The starting design is a 68-residue minibinder that lays its first and third helices against an acyl-CoA thioesterase from Parvularculaceae, shown here as what may be a single domain.

Target: MNDDIKNRHDFWRGPVQHAIELTAEEKHIDMFGHVNNAWYIAWAMECAWAHSDALGLDFAAYERIGVGCVVRHHDYTYYASAVAGDRVAIGTWIARNDGRMRMIRAIEMRRMNDGTLLVAGETEFVAVSIATGKPARMPAEYARLYAPPEELTS

Starting binder: SKREEFARAVLRLGRKFKKNLGKELAEQLEKLIEELAKALEEGDLERAYEYAKRIMKFLWFNGGFEDQ

Co-folded model of the target and the binder:
């Protein structure tokens, strides 16, 4: 499922590494008939979680390693609105990883039926010690697996 | 057990980061914290692990990290 969506080269602008699809529902819609912006952030994080899980950097890895990543900042631009019934593709890739404590994940969202760009932006993650809640150096495994796509490094 | 120690660490983490959230998010996180604490008190380690996972996912979505 997700492999087919990430390979929709007909509309992705970025070098998407992982993608999910969902359908906008009435619960997502505000009083003006459009998806509330808070839902786009939630959708981005679902995609980010799914990508991390596919990489093997899931909850079990957090338990084993004792270091997790948490959101510090979102910076998103809203280009167009989705309405109830719209199928939305959410794609993500690692834009930058300093190999230490900070990772920038990029997000791009498109309406499936016509490819319209809905949302694009970046989320900053910080590696933290689960035991202390303080910033911690990410293990080499995280630095390796959370790598930008080849298009951005060559 | 190591799993129990991890769940207790996540409980402390949730309580720490809850302080940095707005009222609605803090109330949502508090419910998860209460369930994790209850599971630990009852010795239900599988339930404790499940709620620890929910708390970590909650923090992933909603932040609560404060740069000191």

All structures and outcomes below are computed, with binding judged by a model rather than measured.

The binder's third helix sets Trp60 among the target's Met45, Ala48, Trp49, Tyr62 and Phe125. From the first helix, Phe6 rests on the target's Phe59, Tyr62, Glu63 and Ile130, Phe17 meets its Val70 and Gly133, and Arg3 forms a salt bridge with its Glu63. In the binder's tail, Phe65 lies across the target's strands. Each variant is built from and compared with the current lead, initially this design.

## Variant 1: F17R and A52K

If I had to sum up the prediction for F17R with A52K in a word, it'd be worse. The binder's position 17 trades packing against the target's Val70 and Gly133 for a hydrogen bond to the Gly133 backbone. The new Lys52 pairs with the target's Glu63, but the binder's Arg3 loses that same partner, so the salt bridge has merely moved.

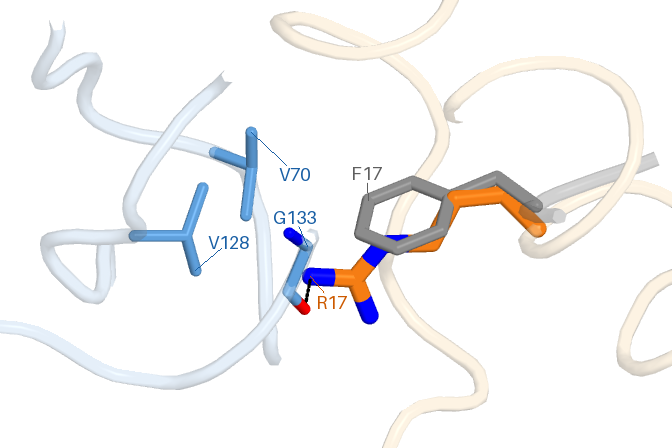
F17R beside the target's Val70, Val128 and Gly133, with the old side chain gray, the new one orange and target residues blue. Only one of the repeated predictions is pictured each time, with dashes for its possible hydrogen bonds; the description keeps to bonds found in a majority of the models.

## Variant 2: W60F

The W60F variant is predicted to bind the target far better. Tryptophan made hydrogen bonds to the target's Tyr62 and the backbone of Cys69. Phenylalanine gives these up and packs against Ala48, Trp49, Cys69 and Phe125. The smaller ring presumably fits this largely nonpolar pocket more comfortably, which can matter more than hydrogen bonds. This becomes the current lead.

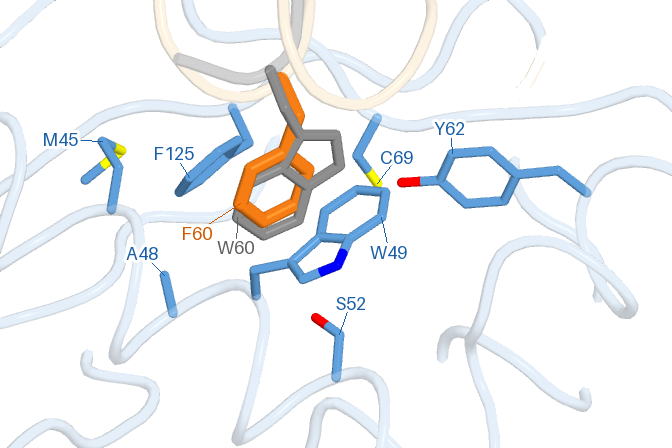
W60F among the target's Met45, Ala48, Trp49, Tyr62, Cys69 and Phe125.

## Variant 3: F60I and F61Y

Computed for F60I with F61Y: much weaker binding to the target. Of the ring's partners on the target, the binder's Ile60 keeps only Trp49. Both new residues make backbone hydrogen bonds, Ile60 to the target's Val71 and Tyr61 to its His74. An underfilled pocket is a plausible cause, though the two substitutions cannot be separated here.

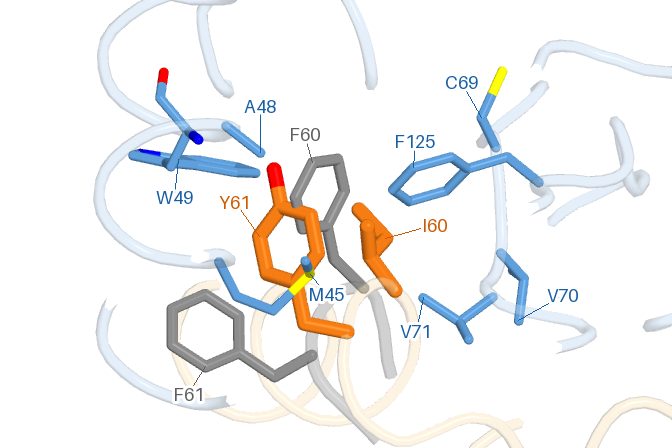
F60I and F61Y near the target's Met45, Ala48, Trp49, Val71 and Phe125.

## Variant 4: F17L and K23E

In a word, the forecast for F17L with K23E is worse. The binder's Leu17 only grazes the target's Gly133 and no longer packs against Val70, while position 23 has no lasting contact either way. The shorter reach of leucine may matter, but so may the charge reversal away from the interface.

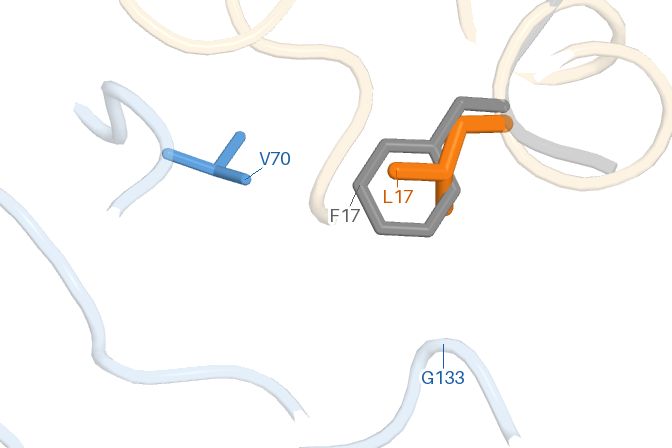
F17L next to the target's Val70 and Gly133.

## Variant 5: F6V, F17M, L59Q and F65Y

The F6V, F17M, L59Q and F65Y variant is expected to bind far worse. The model cannot place it reliably, so there are no new contacts to read. All four original side chains lay against nonpolar parts of the target, and shrinking some while making others more polar may remove too much support at once.

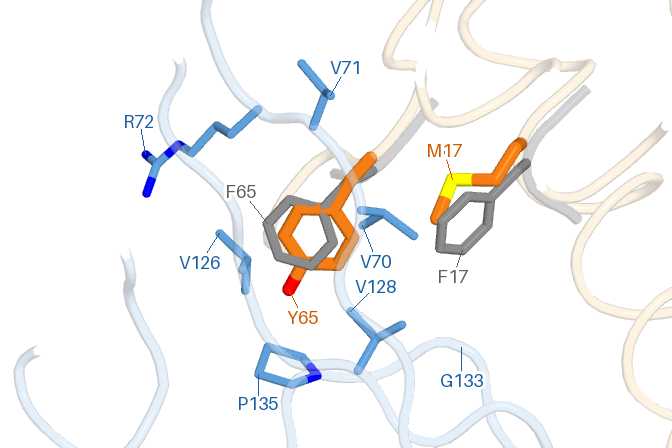
F65Y and F17M with the target's Val70, Arg72, Val126, Val128, Gly133 and Pro135.

## Variant 6: K53E and F65L

Computed for K53E with F65L: tighter binding to the target. The binder's Glu53 lies against the target's Phe59, as lysine did. Leu65 keeps the target's Val126, Val128 and Pro135 but lets go of Arg72. Leucine seems sufficient for this greasy patch, yet the contacts do not explain the gain. Both substitutions pass into the current lead.

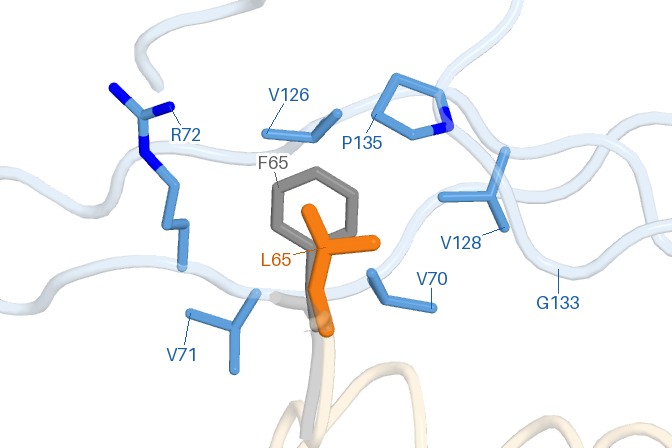
F65L over the target's Arg72, Val126, Val128 and Pro135.

## Variant 7: R3H, L13Y, K16F and N62F

Summed up briefly, the prediction for R3H, L13Y, K16F and N62F is far worse. The binder's His3 reduces the salt bridge with the target's Glu63 to a hydrogen bond, and Phe16 loses lysine's hydrogen bond to the target's Thr132 backbone. The binder's Tyr13 touches more of the target, while Phe62 stays peripheral. The added aromatic bulk apparently does not repay what is lost.

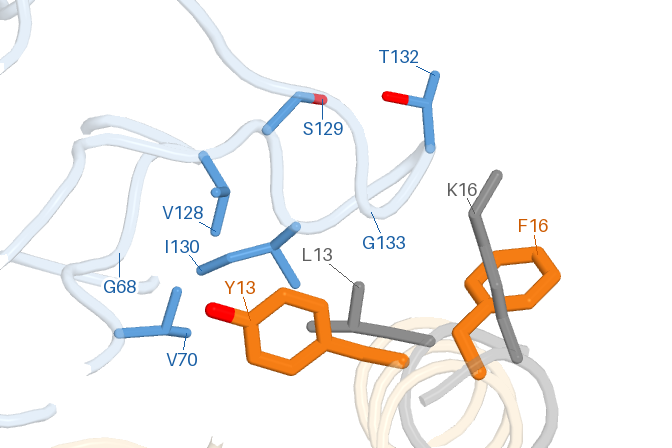
L13Y and K16F beside the target's Val128, Ile130, Thr132 and Gly133.

## Variant 8: F61E

The F61E variant probably binds about equally, by the model's estimate. The binder's glutamate still leans on the target's Met45, although its charge now sits close to the like charge of Glu46. Losing the ring at so little cost suggests that this position needs no aromatic. The current lead is unchanged.

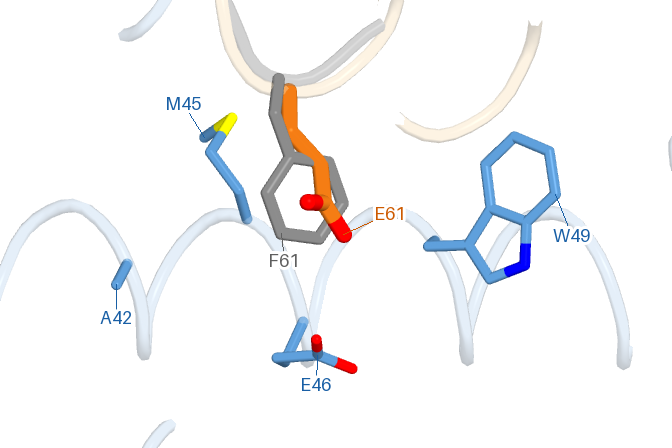
F61E near the target's Ala42, Met45, Glu46 and Trp49.

## Variant 9: E5K, A7L, F61E and N62H

Computed for E5K, A7L, F61E and N62H: tighter binding to the target. This time the binder's Glu61 packs against the target's Ala42 and Met45 and makes a backbone hydrogen bond to His74, with no close approach to Glu46. The binder's Lys5 and Leu7 make no stable contact, and His62 only brushes the target's Val71.

Elsewhere, the binder's Ala9, Leu13 and Leu59 gain packing while a few other contacts lapse, hinting at a small shift in seating. F61E alone was neutral, so the gain seems to need at least one of its companions. All four are carried into the current lead.

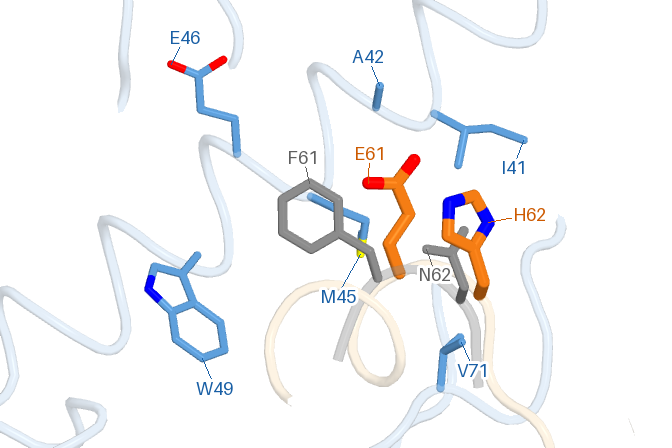
F61E and N62H near the target's Ala42, Met45, Glu46 and Val71.

## Variant 10: R3N and F60I

My short verdict on R3N with F60I, as modelled, is far worse. The binder's Asn3 is uncharged and scarcely reaches the target's Glu63, so the salt bridge goes. Ile60 keeps the target's Met45, Trp49 and Phe125 but loses Ala48 and Cys69. Either loss could contribute, and isoleucine again covers less of the pocket than phenylalanine.

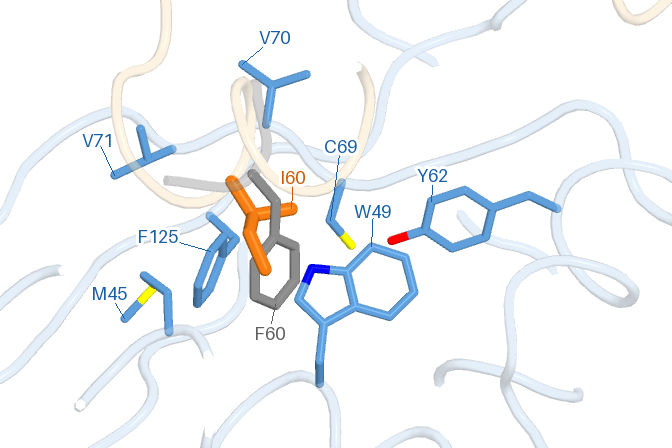
F60I among the target's Met45, Trp49, Cys69 and Phe125.

## Variant 11: K16D, F17L, E53D and E61A

The K16D, F17L, E53D and E61A variant is predicted to bind about equally. The binder's Asp16 and Leu17 largely withdraw from the target. Asp53 keeps the target's Phe59, and Ala61 keeps Met45 and the backbone hydrogen bond to His74. New contacts from the binder's Met56, Phe60 and Leu65 may compensate. Phe17 thus looks replaceable in some settings, but the current lead stays.

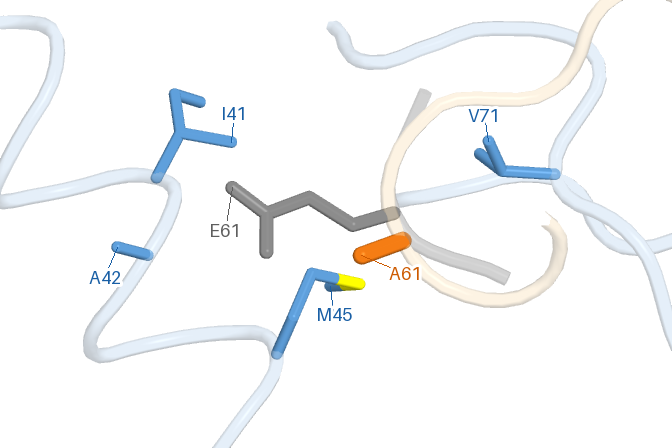
E61A beside the target's Ile41, Ala42, Met45 and Val71.

## Variant 12: L13M, Y49W, M56F and F60L

Computed for L13M, Y49W, M56F and F60L: much weaker binding to the target. The binder's Met13 keeps leucine's partners, and its larger Trp49 and Phe56 both touch more residues around the target's Phe59. Leu60, however, loses the target's Ala48 and Cys69. The extra bulk nearby may keep it from settling into the pocket; more contacts need not mean a better fit.

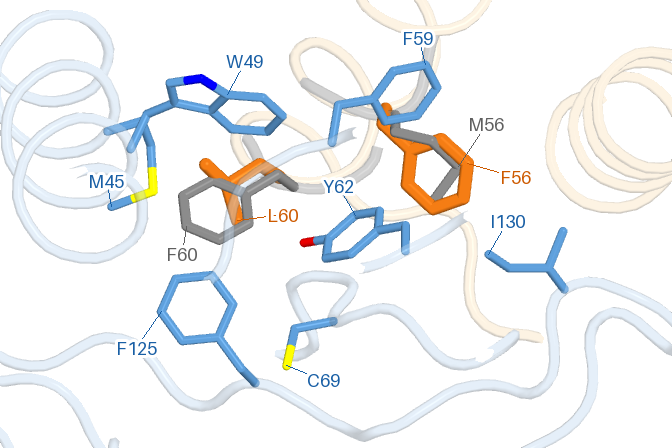
F60L and M56F with the target's Met45, Trp49, Phe59, Tyr62, Phe125 and Ile130.

## Variant 13: F6M and F60M

Put simply, F6M with F60M is predicted to be far worse. The binder's Met6 loses the target's Tyr62 and Ile130, and Met60 loses Ala48 and Cys69 despite gaining a backbone hydrogen bond to Val71. Methionine is hydrophobic, but its flexible chain probably stands in poorly for a flat, rigid ring at one or both sites.

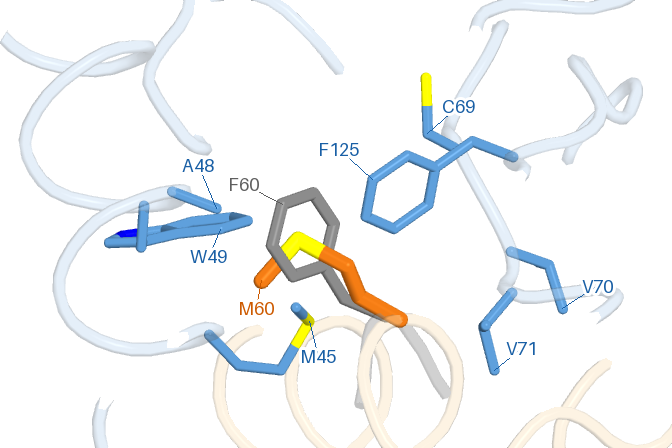
F60M among the target's Met45, Ala48, Trp49, Cys69, Val71 and Phe125.

## Variant 14: F60L

The F60L variant probably binds worse, according to the model. The binder's Leu60 retains the target's Met45, Trp49, Cys69 and Phe125 but loses Ala48, and a new hydrogen bond from the binder's Glu53 to the target's Trp49 does not make up the difference. This lone substitution suggests that the pocket rewards the ring's shape as well as its hydrophobicity. The drop is milder than in variant 12, so the other substitutions there likely added a cost.

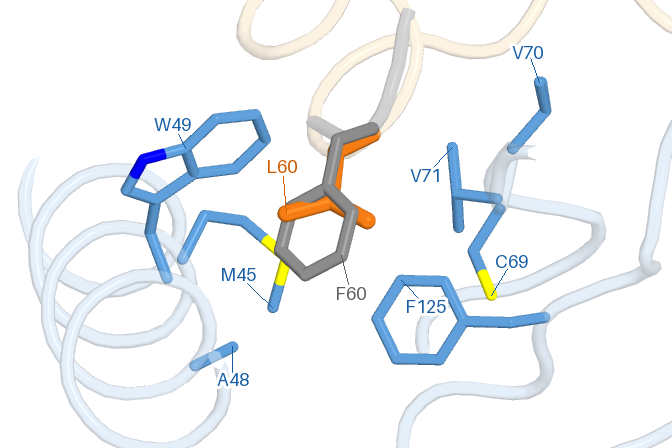
F60L among the target's Met45, Ala48, Trp49, Cys69 and Phe125.

## Variant 15: F6H, M56I, E61V and L65V

Computed for F6H, M56I, E61V and L65V: much weaker binding to the target. The binder's more polar His6 loses the target's Phe59 and Tyr62, and Val65 trades Val70, Arg72 and Val126 for Pro135 alone. Ile56 keeps methionine's partners, while Val61 holds only the target's Met45. The binder's Leu59 also comes away, so the damage appears spread across the interface.

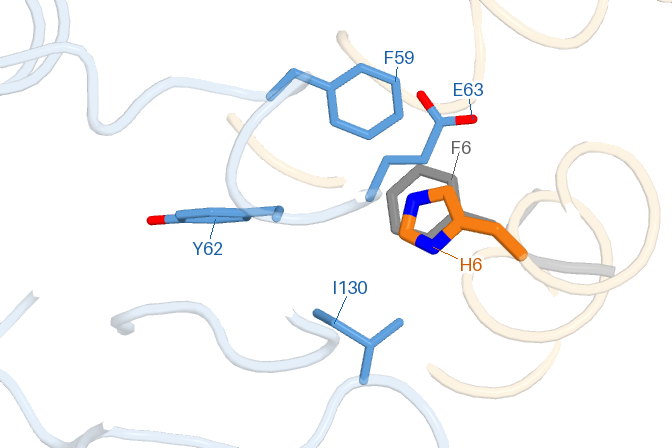
F6H beside the target's Phe59, Tyr62, Glu63 and Ile130.

## Variant 16: K57A and L59E

In two words, the prediction for K57A with L59E is far worse, and no dependable pose emerges. In the current lead, the binder's Lys57 lies along the target's Trp49, and Leu59 packs against Val70 while pairing backbones with Val71. Alanine shortens the first side chain and glutamate brings charge to a nonpolar contact, either of which could unseat the helix.

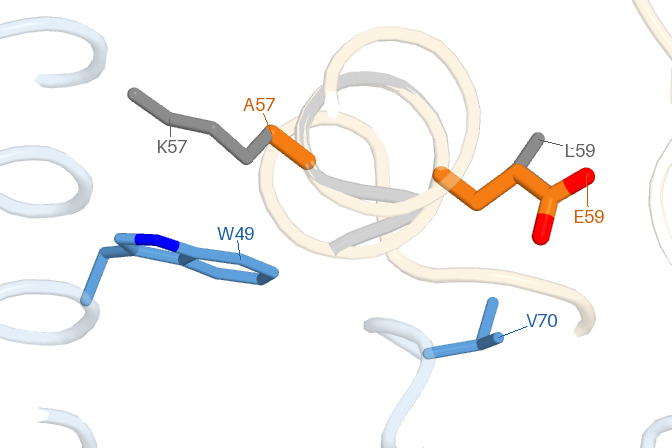
L59E and K57A laid onto the earlier design's pose, with the target's Trp49 and Val70.

## Variant 17: F6V, F17Y, A52L and F60Y

The F6V, F17Y, A52L and F60Y variant is expected to bind far worse, and its placement is uncertain. The binder's Val6 offers less surface than the ring it replaces, Leu52 adds bulk where alanine already met the target's Phe59, and both tyrosines bring hydroxyls to largely nonpolar sites. Any of these might be responsible.

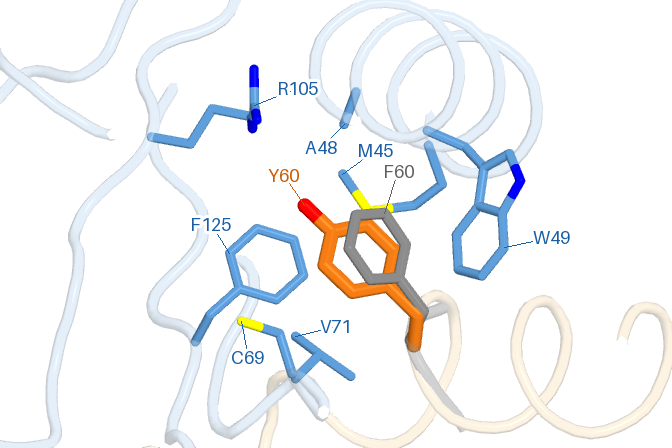
F60Y laid onto the earlier design's pose, with the target's Met45, Trp49, Cys69, Arg105 and Phe125.

## Variant 18: F17Y, E53D, F60Y and E61D

Computed for F17Y, E53D, F60Y and E61D: much weaker binding to the target, again without a trustworthy pose. The binder's two aspartates shorten side chains that packed against the target, though E53D was tolerated within variant 11. Both tyrosines recur from variant 17. A hydroxyl buried in the pocket around position 60 is a reasonable suspect, but F60Y is never tested alone.

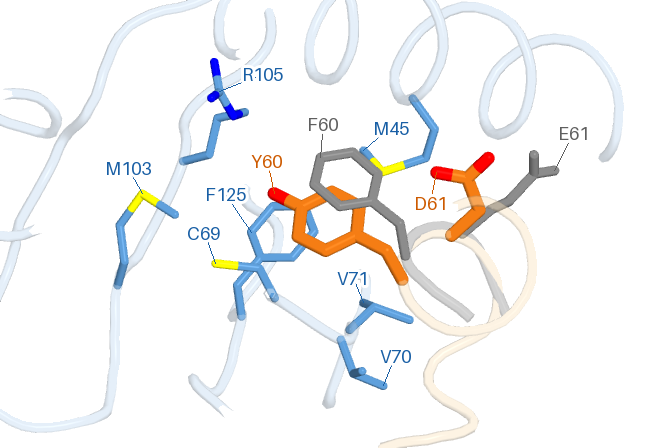
F60Y and E61D laid onto the earlier design's pose, with the target's Met45, Cys69, Val71, Arg105 and Phe125.

## What this target wants from a binder

The best design overall is variant 9, carrying E5K, A7L, K53E, W60F, F61E, N62H and F65L. It is predicted to bind far better than the start, with a confidently modelled interface.

Final binder: SKREKFLRAVLRLGRKFKKNLGKELAEQLEKLIEELAKALEEGDLERAYEYAERIMKFLFEHGGLEDQ

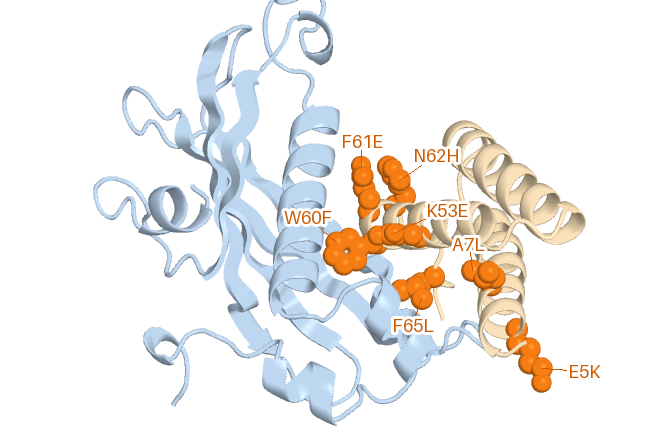
The final complex, with the target pale blue, the binder pale orange and side chains that differ from the start as orange spheres.

The predictions most clearly favor phenylalanine at binder position 60, in the pocket formed by the target's Met45, Ala48, Trp49, Cys69 and Phe125. Tryptophan and leucine each do worse in direct comparison, as does every combination containing isoleucine, methionine or tyrosine there.

With less certainty, since these positions change only in groups, they favor the binder's Phe6 against the target's Phe59, Tyr62 and Ile130, and a positive Arg3 opposite the target's Glu63. Moderately sized nonpolar side chains suit the surrounding contacts: the binder's Leu13 on the target's Ile130, Met56 on Phe59 and Tyr62, Leu59 on Val70, and Leu65 on the strands. Binder position 61 needs no ring, and position 17 can sometimes do without one.

The modelled results argue against shrinking the rings at binder positions 6 and 60, putting polar groups at position 59, and adding aromatic bulk simply to touch more of the target.